How does a binder grip a surface that mixes opposite charges with exposed hydrocarbon? This site on phosphopantetheine adenylyltransferase from Rhodopseudomonas palustris sets arginines and lysine among acidic residues, alongside nonpolar helical side chains. Burying a polar group costs it its water, so a binder must offer a replacement partner.

Target sequence: MSRIALYPGSFDPVTNGHLDVVRHAVALCDKLVVAIGIHPGKKPLFTTEERLAMVERVFGPVAKAAGCDFGCTTYDNLTVTAAEKVGATLMIRGLRDGSDLDYEMQIAGMNETMAPAIHTVFLPASVGVRPITATLVRQIAAMGGDVSAFVPAEVASALKSKFAAGSPA

The starting binder, a nanobody: EVQLQESGGGLVQAGGSLRLSCAASGSIASVSNSGWYRQAPGKQREVVAVILRDGTTYYVDSVKGRFTISRDNAKNTVYLQMNSLKPEDTAVYYCNVVGPYQDDREEWGKGTLVTVSS

Predicted structure:
């Protein structure tokens, strides 16, 4: 029986926190599908196409090295609907601390009610990546700060290029 | 959910000081970071200062040494102390918090106008 897991998020941009989750998640499933959220009324720093490419380039090799199939998609509604479309029975979420847990337990409970065949799996963040969020990365980069400790090298270069064109955050 | 309300804006002479406050309707002790942004007429909104949960701060170069971000978790309030104000600091100032909900959720205030006359 093939186990498919969905890892939803904005990935704007991909961070070392996301990479940490992927490194652990590929041990739990036969295929990992990363789902990029599209939210009307929000303007992301990176386009959907840029985020899809970034996700594939950064996460694809990690999954391949672990013998785990990899895919990526987008969603603009419920994560359980996205999981059903790709045949996922696992929903992967990272946890940084107790504040994440309260919110994530609420969401997991709602998802279990709506789609009982899909189970939420929480992966605790490694200590070194806990403070990292995509929003903080965008904020630091917009201020001209060095984000190399928080993101993969490719992502640091993409951020530098994004703000070198004179676009504010 | 947390609602934010800024206060402390107004008209001030160049070289003067203002202290902006951002009152939250609930606890901010667990938010991953809080920040101040500004939007000058005809310009894009830009980040000015960020304070992390552990107290670490970041500032845009144009305000470094003049502005100080701080927070008081007991009062659920984030502050921006603005000293040595310049006409180019004229903007609507917005506060923002990034909740404990990973990177999916930011809360924004409605803004407070700061006008610095020459």
């Amino acid at each position: 029986m093939s186990r498919i897991a969905l890892y939803p998020g904005s990935f704007d941009p991909v961070t070392n926190g996301h990479l940490d989750v992927v490194r652990h998640a590929v041990a739990l499933c036969d295929k990992l599908v990363v789902a990029i959220g599209i939210h009307p009324g929000k303007k992301p720093l990176f386009t959907t196409e840029e985020r899809l490419a970034m996700v594939e380039r950064v996460f694809g090799p990690v999954a391949k090295a672990a013998g785990c199939d990899f895919g990526c998609t987008t969603y603009d509604n419920l994560t359980v609907t996205a999981a059903e479309k790709v045949g996922a029975t696992l929903m992967i979420r990272g946890l940084r601390d107790g504040s994440d847990l309260d919110y994530e337990m609420q969401i997991a409970g709602m998802n279990e009610t709506m789609a009982p065949a899909i189970h939420t799996v929480f992966l605790p963040a490694s200590v070194g990546v806990r403070p990292i969020t995509a929003t903080l990365v965008r904020q630091i980069a917009a201020m001209g700060g060095d984000v190399s400790a928080f993101v993969p090298a490719e992502v640091a270069s993409a951020l530098k290029s994004k703000f070198a064109a004179g676009s504010p955050a | 959910e947390v609602q934010l309300q800024e206060s402390g804006g107004g008209l001030v002479q160049a070289g003067g000081s203002l202290r902006l406050s951002c009152a939250a309707s609930g606890s901010i002790a667990s938010v991953s970071n809080s920040g101040w942004y500004r939007q000058a007429p005809g310009k894009q909104r830009e980040v000015v200062a960020v304070i992390l949960r552990d107290g670490t701060t970041y500032y845009v170069d144009s305000v470094k040494g003049r502005f100080t971000i701080s927070r008081d978790n007991a009062k659920n309030t984030v502050y921006l102390q603005m000293n040595s104000l310049k006409p180019e600091d004229t903007a609507v100032y917005y506060c923002n918090v990034v909740g404990p909900y990973q990177d999916d959720r930011e809360e924004w205030g409605k803004g407070t106008l700061v006008t610095v006359s020459s």

All structures and binding outcomes here are computed, and none is measured. Numbering is sequential along each chain, without an antibody scheme. Mutations are always in the binder, and each mutant is compared with the template, the best design so far.

Q: Is N33H/Q102R predicted to bind more tightly than the template?

A: No, less tightly. In the template, N33 in CDR1 grazes the target, while Q102 in CDR3 hydrogen-bonds to the backbone of target G94. The mutant has no reliable pose, so the cause stays open.

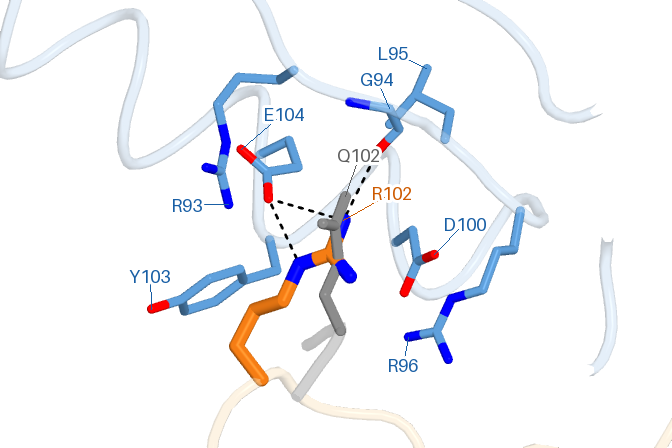
Q102R, with the old side chain gray, the new one orange, and target residues including R93, G94 and R96 blue. These views use one predicted model apiece and draw its polar contacts as dashes; the description keeps to bonds found in a majority of the models.

Q: What is the predicted verdict on N33T/R53N: tighter, looser or the same?

A: Looser. R53 in CDR2 forms a salt bridge with target D97, which neutral asparagine cannot reproduce. That may matter, but N33 changes too, and the mutant's placement is uncertain.

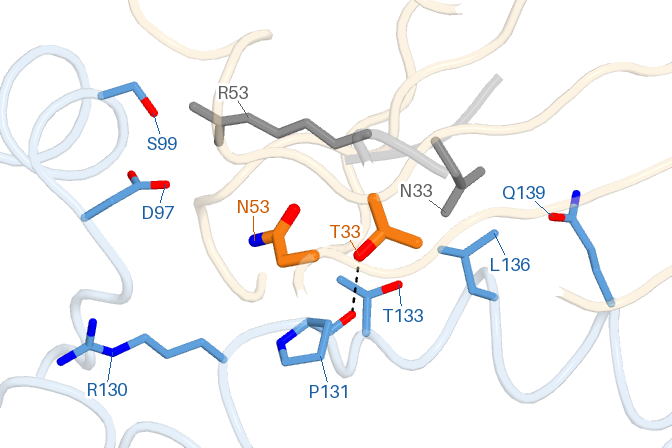
N33T/R53N, with target D97, S99, L136 and Q139.

Q: If we introduce Y101F/D104H, should we expect improvement?

A: No, expect a steep decline. In CDR3, Y101 rests against target Y103, and D104 has a backbone hydrogen bond with target K42. A hydroxyl and a negative charge disappear together, and no dependable pose separates their effects.

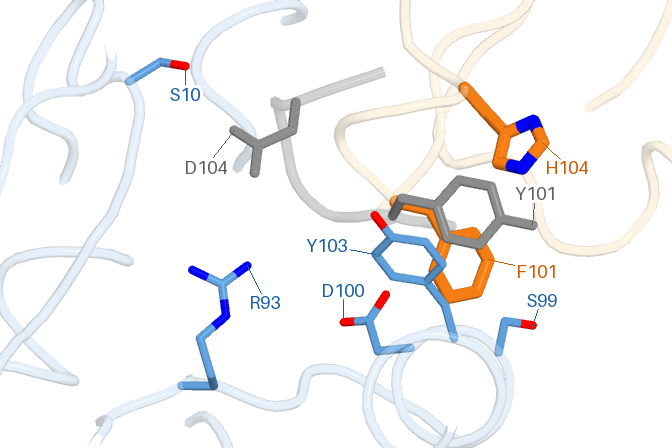
Y101F/D104H laid onto the template's pose, with target R93, D100 and Y103.

Q: Does S30G/Y59I tighten predicted binding?

A: No, it loosens it greatly. S30 in CDR1 only brushes target S99, as Y59 in CDR2 does target M143. The mutant cannot be placed confidently, and such faint contacts do not explain the drop.

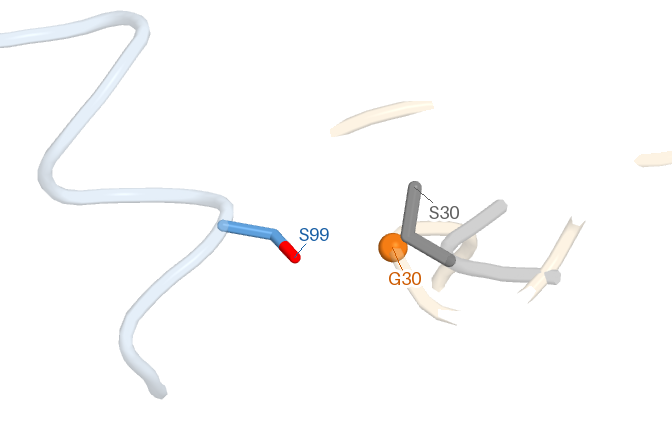
S30G, with target S99.

Q: How does the prediction rate Q102E/D104E?

A: Tighter, and this becomes the template. E102 keeps the bond to the target's G94 backbone and now packs against target R93. E104 trades the target K42 contact for hydrogen bonds to target T135 and the backbone of A134 and T135. The longer side chain plausibly reaches the start of this helix, where free backbone NH groups welcome a carboxylate. Neither mutation is tested alone.

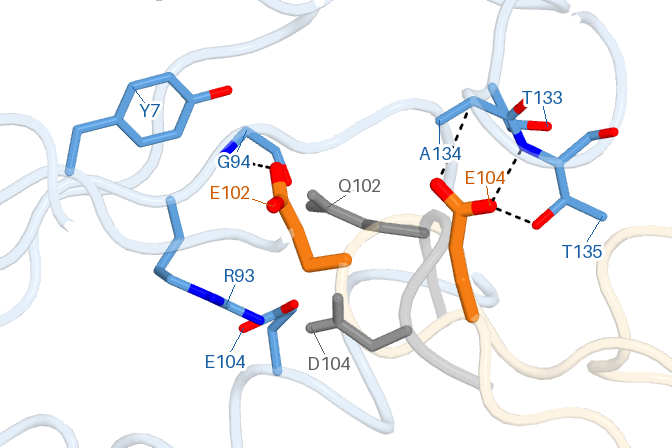
Q102E/D104E, with target R93, G94, A134 and T135.

Q: Should we expect S32N/N33Q to improve the binder?

A: No, expect a large decline. In CDR1, S32 skims target R96, and N33 skims target T135, L136 and Q139. Both side chains grow, but without a trustworthy pose, crowding is only a guess.

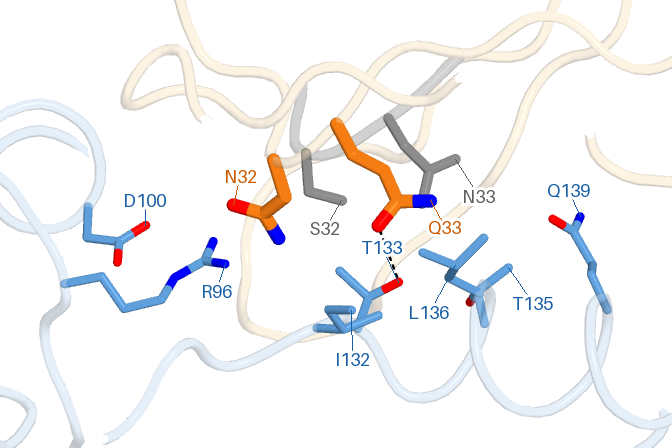
S32N/N33Q, with target R96, T135, L136 and Q139.

Q: Is S32N/Y101G modelled to bind more tightly?

A: Yes, far more tightly, and it becomes the template. Y101 lies against target G94, R96 and T133, whereas G101 hydrogen-bonds through its backbone to target R96 and D100. N32 remains peripheral, and binder R53 is no longer close to the like charge of target R96. Removing the ring may let CDR3 settle closer, although S32N could contribute.

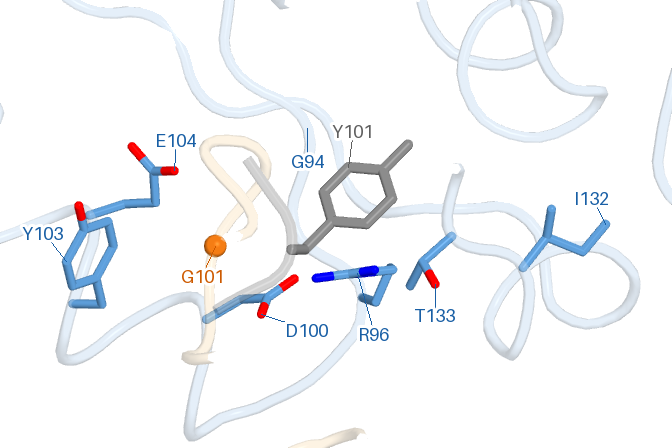
Y101G, with target G94, R96, D100 and T133.

Q: Tighter, looser or the same: what is predicted for V50W/N96R?

A: Much looser. V50 in CDR2 packs against target Q139, but tryptophan meets target T135 instead. Binder N96, at the base of CDR3, hardly reaches the target, while arginine there approaches target R138, another positive charge. New salt bridges elsewhere apparently cannot offset the bulk, the repulsion, or both.

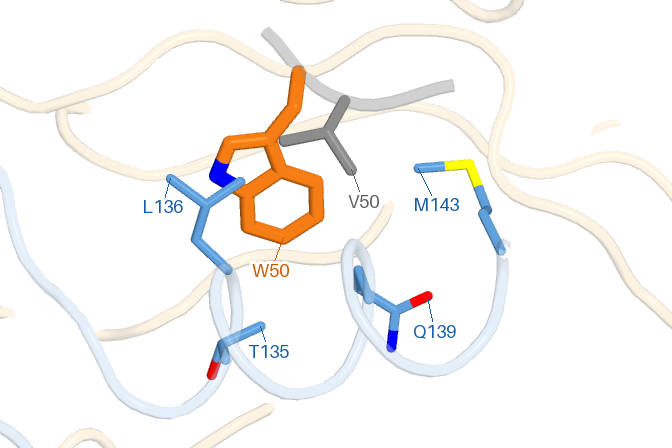
V50W, with target T135, L136, Q139 and M143.

Q: Would we expect a gain from S30H/E102Q?

A: No, expect no meaningful change, and the template stays. H30, like serine, only grazes target S99. Q102 loses contact with target Y7 and R93 but keeps the G94 backbone bond and adds one to target D100. Hydrogen bonding seems to matter more here than charge.

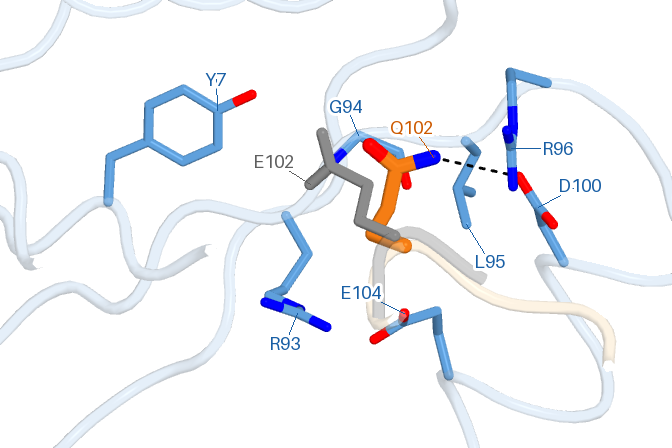
E102Q, with target Y7, R93, G94 and D100.

Q: Does V50T/G101Q bind more tightly in the prediction?

A: No, far less tightly. Threonine puts a hydroxyl where V50 packs against target Q139, and glutamine adds bulk where G101's backbone meets target R96 and D100. Either could interfere, but no credible pose emerges.

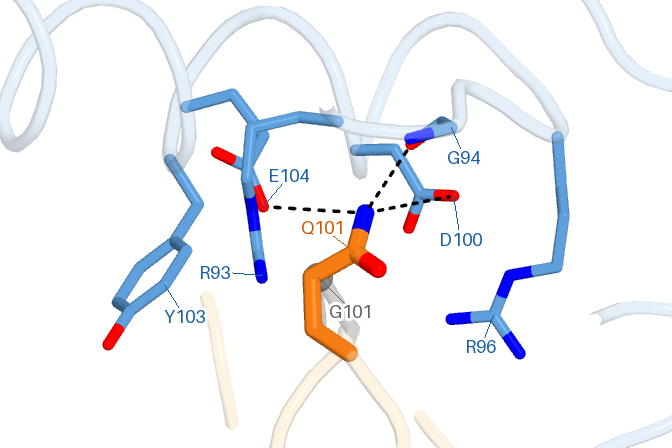
G101Q, with target R96, D100 and Y103.

Q: What is the computed verdict on D103P/E104T?

A: Much looser. Binder D103 forms a salt bridge with target R93 and a hydrogen bond with target Y103, and proline keeps neither. T104 loses glutamate's bonds to target A134 and T135. CDR3 probably suffers from shedding these polar anchors.

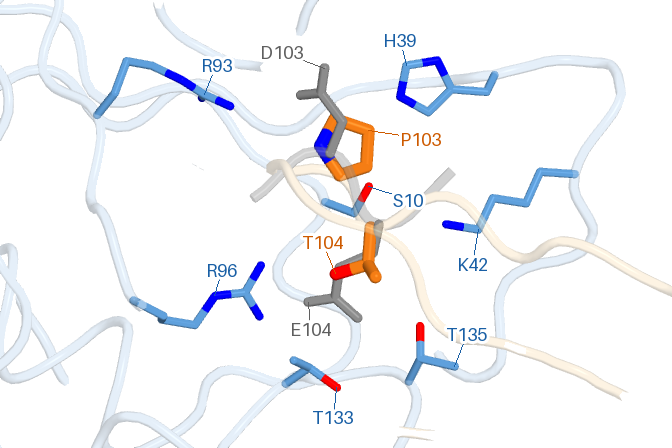
D103P/E104T, with target R93, T133 and T135.

Q: With Y59L/G101Y, is improvement expected?

A: No, expect a sharp decline. Y59 has only a glancing contact with target M143, while tyrosine returns where G101's backbone bonds to target R96 and D100. The pose is unresolved. The result fits a preference for glycine, but Y59L may share responsibility.

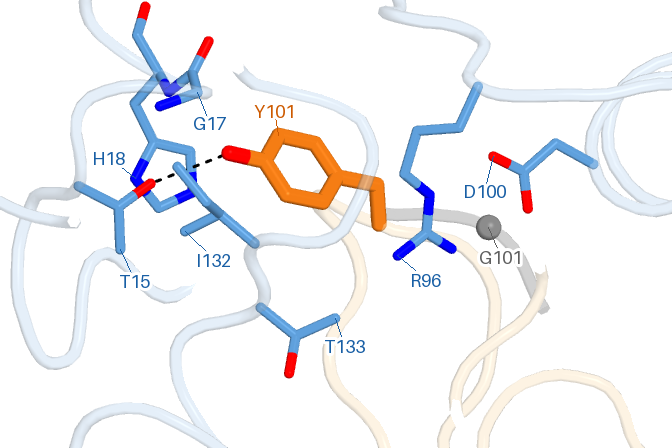
G101Y, with target H18, R96, D100 and T133.

Q: Is a tighter grip predicted for N33D/Y58E?

A: No, a looser one. N33 now hydrogen-bonds to target Q139, whereas D33 loses that bond and lies against target T133 and L136. Y58 in CDR2 covers target L136, I140 and M143, but glutamate reaches only I140. A carboxylate is probably a poor substitute for a ring on this greasy patch.

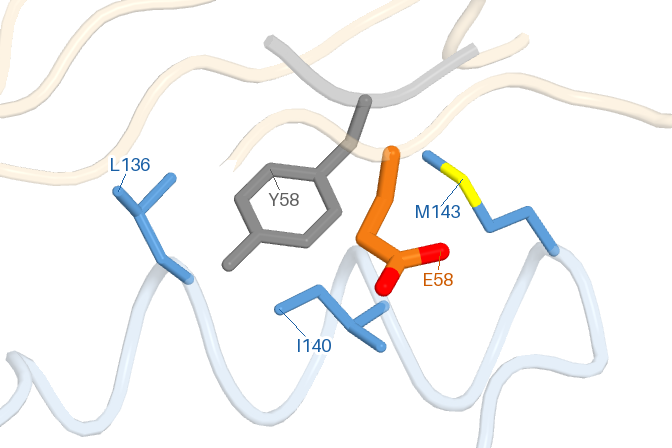
Y58E, with target L136, I140 and M143.

Q: Where does S30K/E104R fall in predicted binding?

A: Far looser. K30 packs against target S99, which serine only brushes. R104 gains a salt bridge with target D100, but abandons the bonds to target A134 and T135 and sits near positive target R96. The new ion pair seems poor compensation.

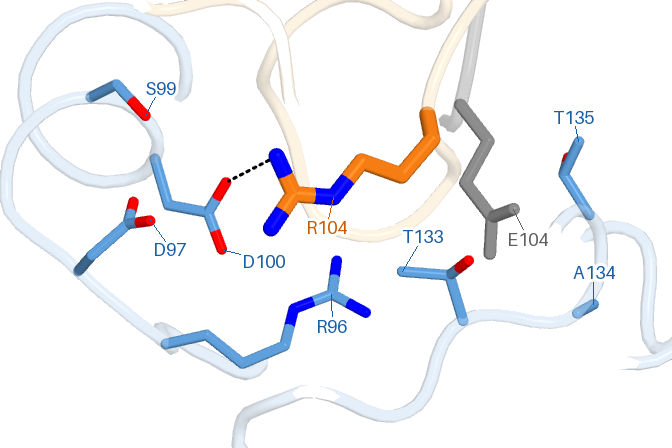
E104R, with target R96, D100, A134 and T135.

Q: Should R53L/Y59F be expected to help?

A: No, expect a major decline. R53 pairs with target D97 and hydrogen-bonds to target S99, while leucine rests on target R130 and P131 instead. F59, like tyrosine, scarcely meets target M143. The lost polar contacts are a likely cause, though binder Y58 also slips off target L136 and M143.

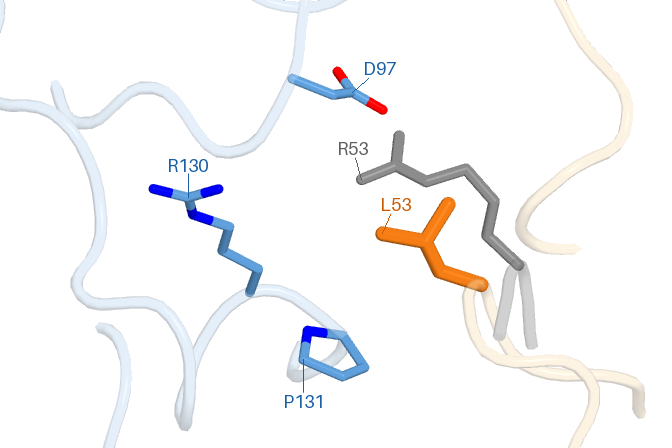
R53L, with the old binder laid onto the new pose, and target D97, R130 and P131.

Q: Does N33F/E102V come out tighter in the model?

A: No, much looser. Nonpolar side chains cannot reproduce N33's hydrogen bond to target Q139, or E102's to target Y7 and G94. That is a plausible explanation, with no firm pose to confirm it.

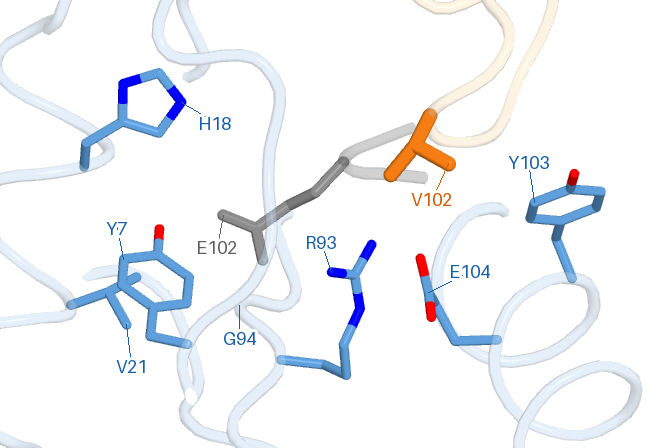
E102V, with target Y7, R93 and G94.

Q: What verdict is predicted for S30I/E104N?

A: Far looser. I30 loses serine's light touch on target S99. N104 hydrogen-bonds to target R96 but gives up target A134 and T135. Shorter and neutral, asparagine appears unable to hold the helix end as glutamate does.

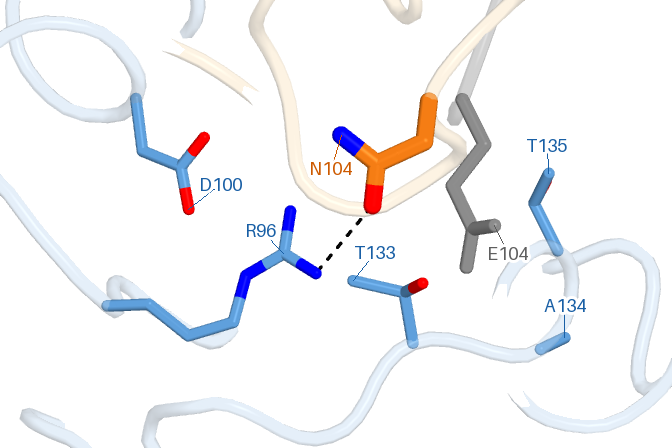
E104N, with target R96, A134 and T135.

The best design overall is S32N/Y101G/Q102E/D104E, predicted to bind far better than the start, with a confidently modelled interface.

Final sequence: EVQLQESGGGLVQAGGSLRLSCAASGSIASVNNSGWYRQAPGKQREVVAVILRDGTTYYVDSVKGRFTISRDNAKNTVYLQMNSLKPEDTAVYYCNVVGPGEDEREEWGKGTLVTVSS

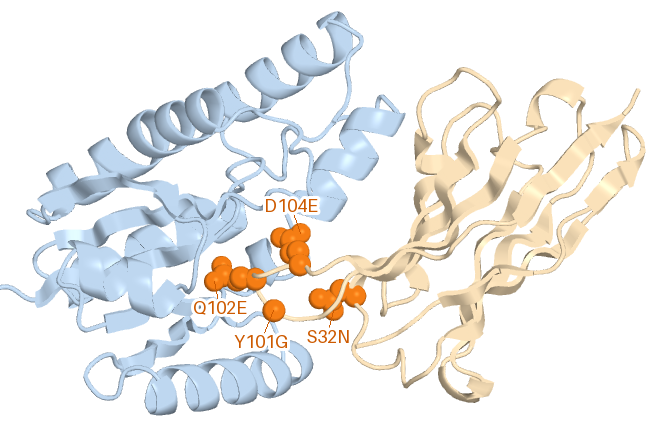
The final complex, with the target pale blue, the binder pale orange, and side chains that differ from the start as orange spheres.

The predictions favor a compact, acidic CDR3, although mutations always come in pairs and individual roles are inferred. Binder position 101 suits glycine, with its backbone meeting target R96 and D100. Position 102 takes glutamate or glutamine to bond with target G94. Binder D103 and E106 answer target R93 and R138, and glutamate at binder 104 holds the helix end at target A134 and T135.

Outside CDR3, the favored binder has R53 facing target D97, N33 and framework Y37 bonding to target Q139, and a small nonpolar V50. Its V47, L52, Y58 and V60 cover the target patch of L136, I140 and M143.

The predictions discourage bulk at binder 50 and 101, charge at 58, nonpolar replacements for polar anchors, and arginines aimed toward target R96 or R138. Even faint contacts call for caution, since every mutant that alters binder Y59 is predicted to fare much worse.